The target is the bacterial protein phenylacetate-CoA oxygenase, PaaJ subunit.

Target sequence: MAVQIAEVEGYLAQVKDPEIPVLSVLDMGVVRAIRPFEEEGVEIDLTPTYSGCPAMSTISFDIVAELEAQGIHPVKINMVLSPAWTTDWLTEEGRKKLRAYGIAPPEGQAGRIDALFGEAPQPACPRCDSRNTKQLSQFGSTACKALYQCQDCKEPFDYFKCH

Starting minibinder sequence: SRVERLVEAMKRVFYRMARYLKKRGIKKSERLYRKYERMRRLLKKYLREGYLSEREERELKRLFRELKRILANA

All structures and binding outcomes described here are computational predictions, and none has been measured.

The starting sequence serves as the reference, and the first design adds K11->Q + Y15->R + R48->D. On binder helix 1, K11 lies against target F61, and Y15 covers target F61, V64, A65 and E68. On helix 2, R48 grazes target P54 and T58. Predicted binding is reduced, so the reference stays. The variant has no reliable pose. Trading an aromatic ring for a charge over a mostly nonpolar patch may hurt, but the three effects cannot be separated.

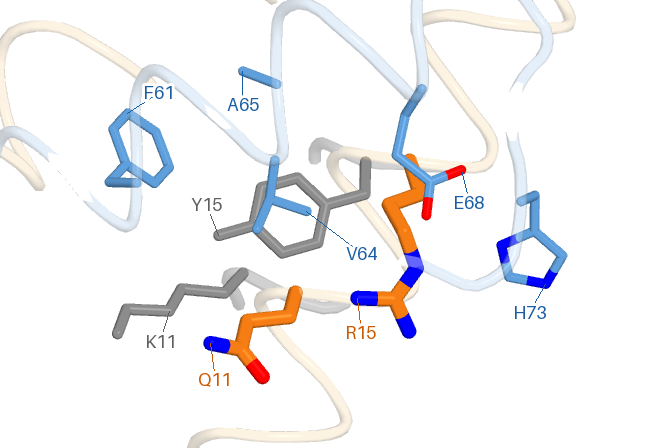
Y15->R and K11->Q overlaid on the reference pose, with old side chains in gray, new ones in orange, and target F61, V64, A65, E68 and H73 in blue. Each close-up shows one of several predicted models, with close polar atoms joined by dashes; the discussion ignores those that don't recur across predictions.

Next comes Y15->W + L43->G + R48->P. Binder Y15 and L43 both touch target F61, while R48 makes only glancing contact. This design ranks lower, and its placement on the target is uncertain. Glycine and proline both tend to destabilize helices, so helix 2 may suffer whatever the tryptophan does.

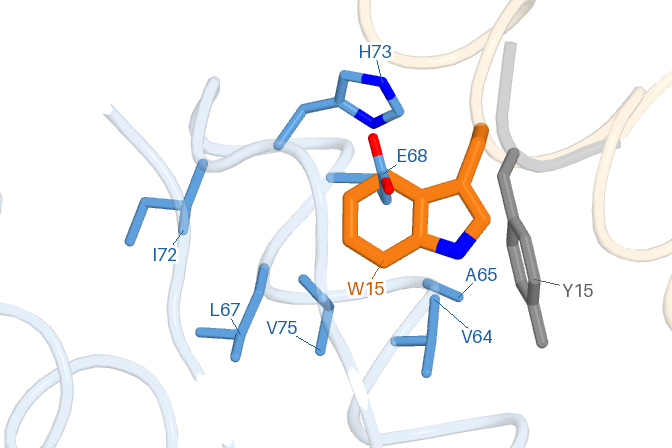
Y15->W overlaid on the reference pose, near target residues including V64, A65 and E68.

K11->F alone changes the binder lysine that rests on target F61. The calculation disfavors it and gives no dependable pose. Pairing two aromatic rings can look attractive, but a slender, flexible side chain may suit this spot better than a rigid ring.

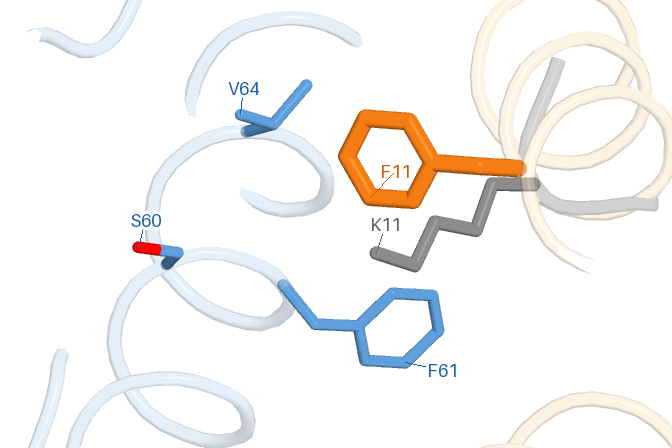
K11->F superimposed on the reference pose, beside target S60, F61 and V64.

K22->R alters a helix 1 residue that touches target A69, Q70 and G71, where a target helix runs into a loop. The design comes out behind in the prediction. No bound arrangement is well supported, so contacts cannot explain why such a conservative mutation has a cost.

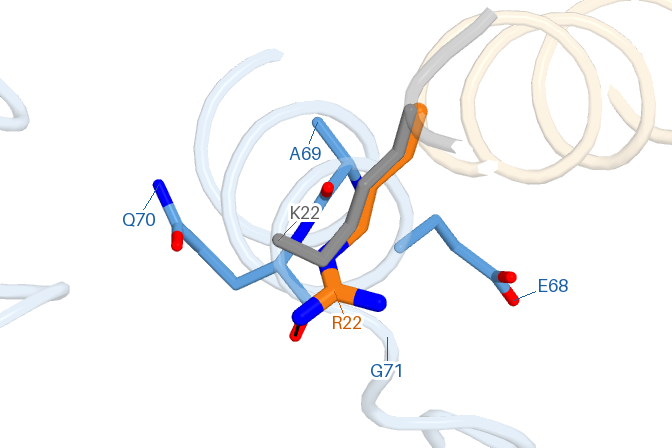
K22->R with target E68, A69, Q70 and G71.

K44->R makes the same exchange on binder helix 2, where the lysine contacts target F61 and forms a salt bridge with target D62. Predicted binding is improved, and this design becomes the reference. R44 keeps those interactions and also reaches target T58, while binder A18 gains contact with target E68. Arginine's broad, flat guanidinium group probably covers more surface while preserving the charge pair.

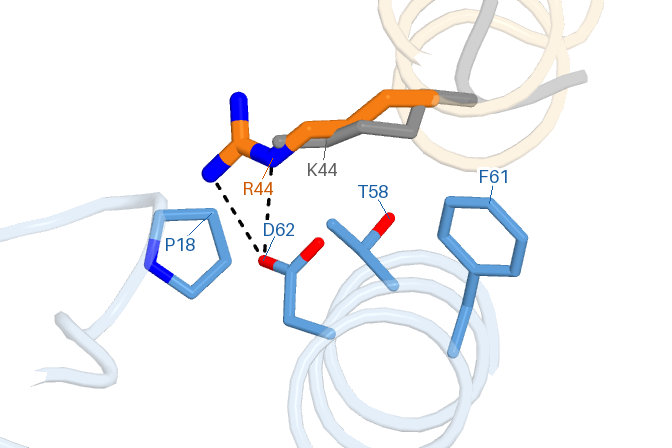
K44->R with target P18, T58, F61 and D62.

With R44 in place, R48->F replaces a binder residue whose backbone hydrogen-bonds to target T58. The design outperforms the reference in silico and takes its place. F48 retains the hydrogen bond and settles against target P18, E19, A55 and T58. The ring likely suits the nonpolar surfaces of the proline, alanine and threonine, extending the interface to a second patch.

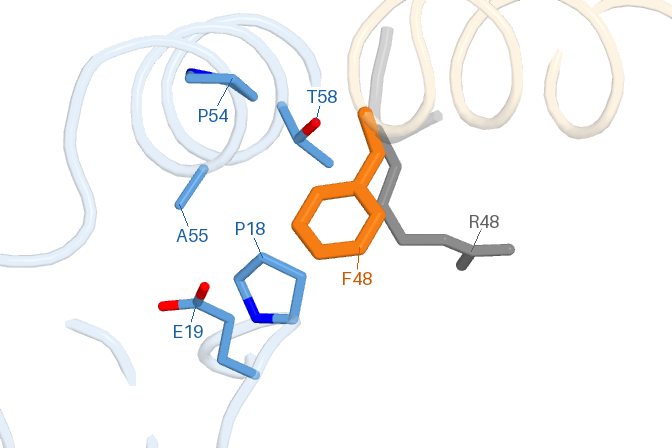
R48->F with target P18, E19, P54, A55 and T58.

Y36->F + L47->P + F48->Y changes three residues of binder helix 2. Y36 only brushes target A69, L47 leans on target F61, and F48 occupies the patch around target P18. The design ranks far lower, with no trustworthy pose. A proline within the helix is a plausible cause, although the hydroxyl removed at 36 or added at 48 could also matter.

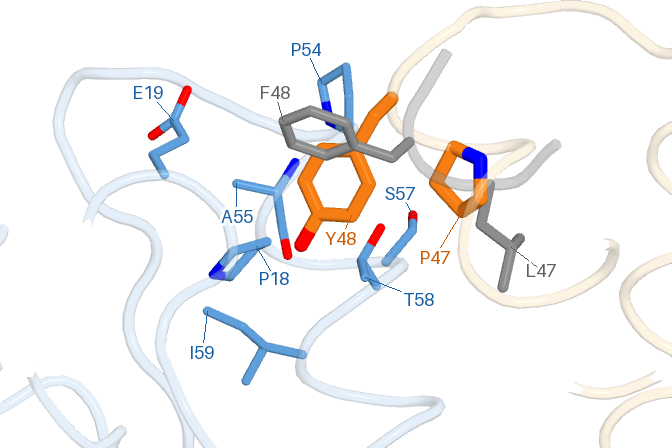
F48->Y and L47->P overlaid on the reference pose, near target residues including P18, A55, S57 and T58.

K11->S shortens the binder side chain that lies along target F61. Predicted binding is sharply reduced. S11 still touches that ring, so the contacts alone do not explain the drop. Taken with the phenylalanine result, it suggests that lysine's combination of reach, flexibility and positive charge matters against this acidic target.

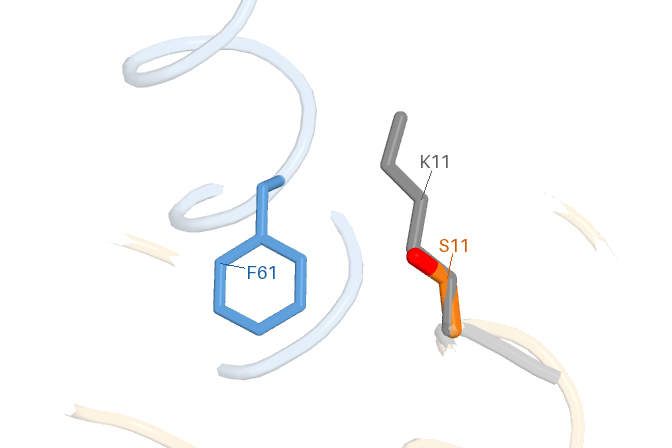
K11->S beside target F61.

In the next design, L43->P replaces a leucine on binder helix 2 that presses against target F61. It is strongly disfavored by the calculation, which cannot place the binder with confidence. Proline lacks the backbone amide hydrogen that a helix needs, so it probably distorts helix 2 as well as removing leucine's nonpolar contact.

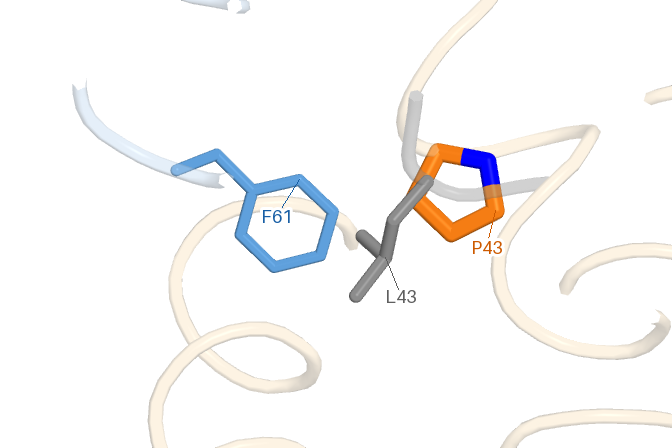
L43->P beside target F61.

F14->H + A18->L + L43->A involves both contacting helices. Binder F14 and L43 touch target F61, and A18 sits against target E68 and A69. The combination comes out far behind in the prediction and yields no clear binding mode. Histidine and alanine may weaken the nonpolar cover around the target ring, and leucine may crowd the space at 18, but none is tested alone.

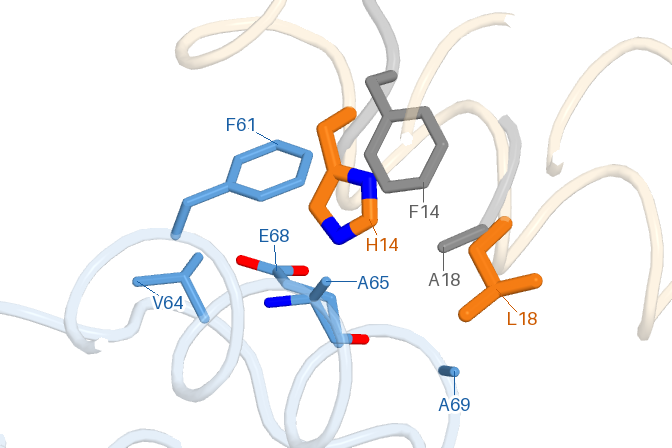
F14->H and A18->L superimposed on the reference pose, with target F61, V64, A65, E68 and A69.

R19->N + K22->Q + F48->N introduces three neutral amides. Binder R19 forms a salt bridge with target E68 and a hydrogen bond with target H73. Binder K22 meets target Q70 and G71, and F48 covers the patch around target P18. The design underperforms by a wide margin in silico, and its pose is unresolved. It plausibly weakens both ends of the interface at once, giving up a charge pair at one and aromatic packing at the other.

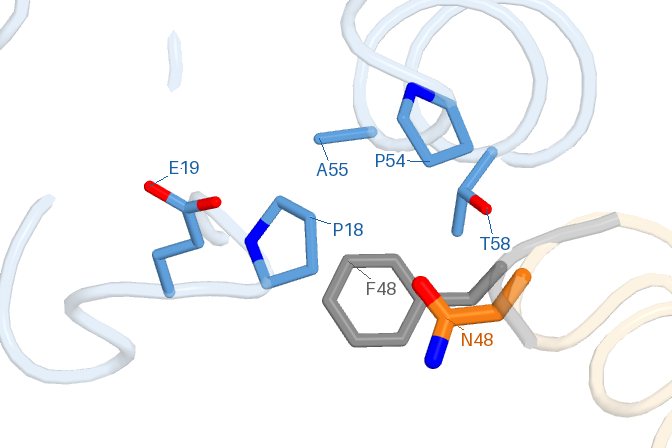
F48->N with target P18, E19, P54, A55 and T58.

L47->M exchanges a binder leucine touching target F61 for an unbranched nonpolar residue. It ranks lower than the reference. M47 still reaches the ring, but neighboring F48 loses both its packing against target T58 and its backbone hydrogen bond to it. Methionine may shift this part of the helix, which shows why a mutation's neighbors deserve checking too.

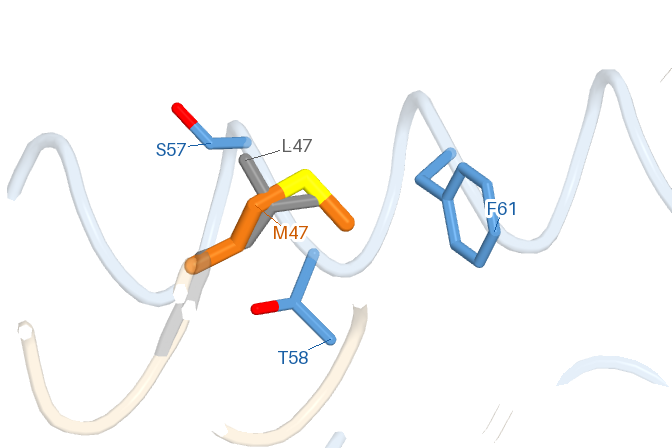
L47->M with target S57, T58 and F61.

R19->M changes only the binder arginine that engages target E68 and H73. Predicted binding is greatly reduced, and no convincing complex emerges. Methionine offers much of arginine's length but neither its charge nor its hydrogen bond donors, suggesting that the polar tip is what counts.

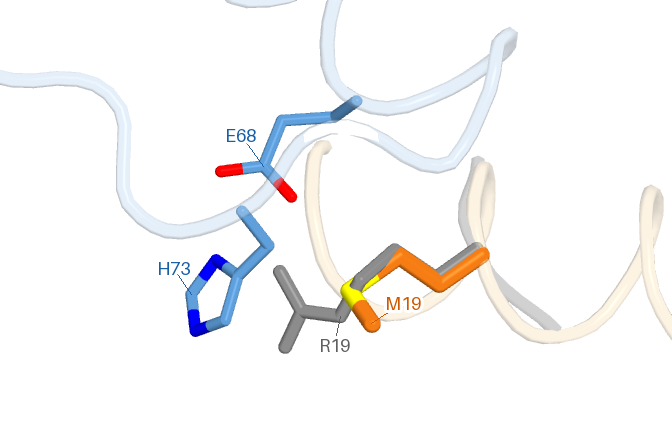
R19->M overlaid on the reference pose, beside target E68 and H73.

R19->S puts a small polar residue at the same position, opposite target E68 and H73. The calculation heavily disfavors it, again leaving the pose in doubt. Serine can form hydrogen bonds, but it is uncharged and probably too short to reach these partners. Both single replacements point to a need for a long, positively charged side chain.

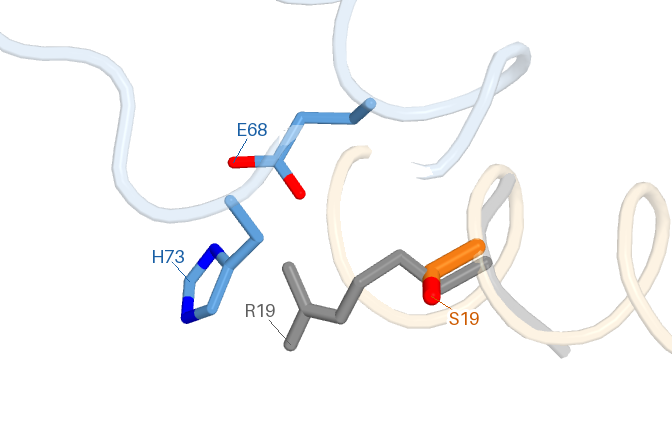
R19->S overlaid on the reference pose, beside target E68 and H73.

R12->E + F14->V + L67->F follows. Binder F14 touches target F61, whereas R12 on helix 1 and L67 on helix 3 have no consistent contact with the target. This design comes out ahead in the prediction, and all three mutations join R44 and F48 in the reference. V14 maintains the contact with target F61, E12 and F67 make no lasting contact, and binder R40 now also lies against target A65. The smaller valine might let the helices settle differently, or the other mutations might act through the binder's own fold. No single one can be given the credit.

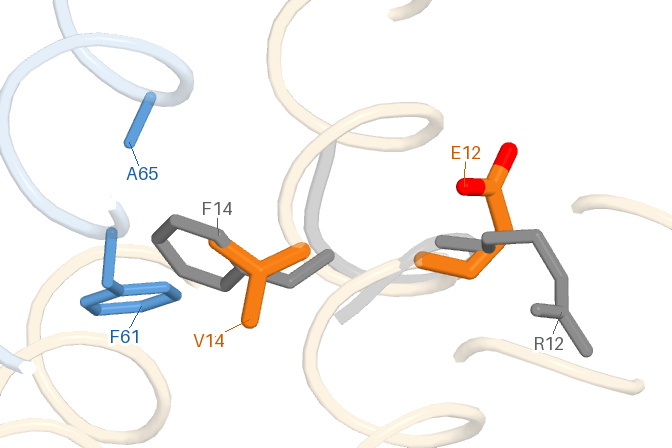
F14->V and R12->E with target F61 and A65.

On that background, R40->M + L47->H + F48->Y alters binder helix 2. R40 contacts target F61 and A65 and forms a salt bridge with target E66. L47 touches target F61, and F48 rests on target P18, E19, A55 and T58. The design ranks far lower and lacks a reliable bound position. The lost charge and the added polarity at two packing positions could each contribute. Tyrosine at 48 appears only alongside other mutations, so its own effect remains unknown.

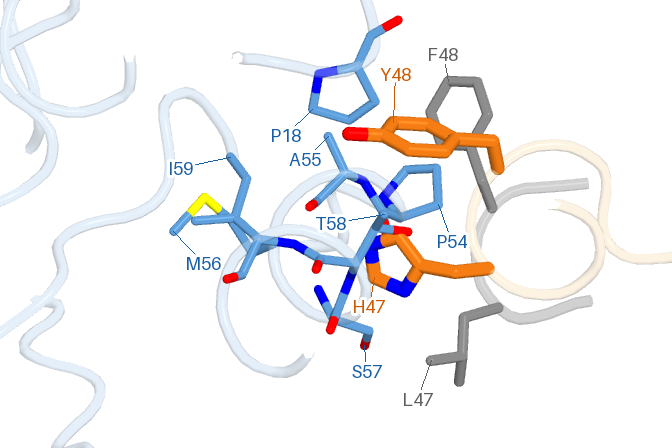
F48->Y and L47->H superimposed on the reference pose, near target residues including P18, A55, S57 and T58.

The best design overall carries R12->E + F14->V + K44->R + R48->F + L67->F. It ranks far higher than the start, and its interface is predicted with confidence.

Final minibinder sequence: SRVERLVEAMKEVVYRMARYLKKRGIKKSERLYRKYERMRRLLRKYLFEGYLSEREERELKRLFREFKRILANA

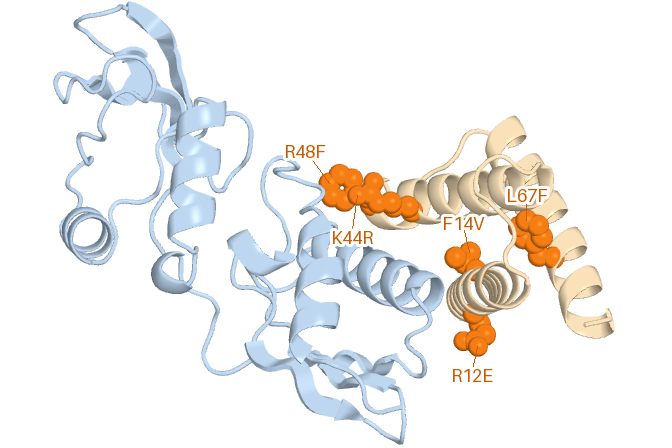
The whole final complex, with the target in pale blue, the binder in pale orange, and side chains that differ from the start as orange spheres.

The predictions favor a binder that surrounds target F61 with two helices, using K11, V14 and Y15 from one and R40, L43, R44 and L47 from the other. Lysine is preferred to phenylalanine or serine at 11, and leucine to methionine at 47. The best design keeps tyrosine at 15 and leucine at 43 for packing, while a small nonpolar valine suffices at 14, at least alongside E12 and F67.

Around that center, the calculation favors long, positive side chains facing the target's acids: binder R19 pairs with target E68, R40 with target E66, and R44 with target D62. It also favors phenylalanine at binder position 48, covering target P18, E19, A55 and T58, and the best design retains a small alanine at 18, close against the target helix.

The predictions argue against proline or glycine in helix 2, against removing the charge at 19 and, more tentatively, against polar replacements at the nonpolar packing positions. Even conservative exchanges need judging site by site: arginine in place of lysine reduces predicted binding at 22 but improves it at 44, where it keeps a salt bridge and adds packing.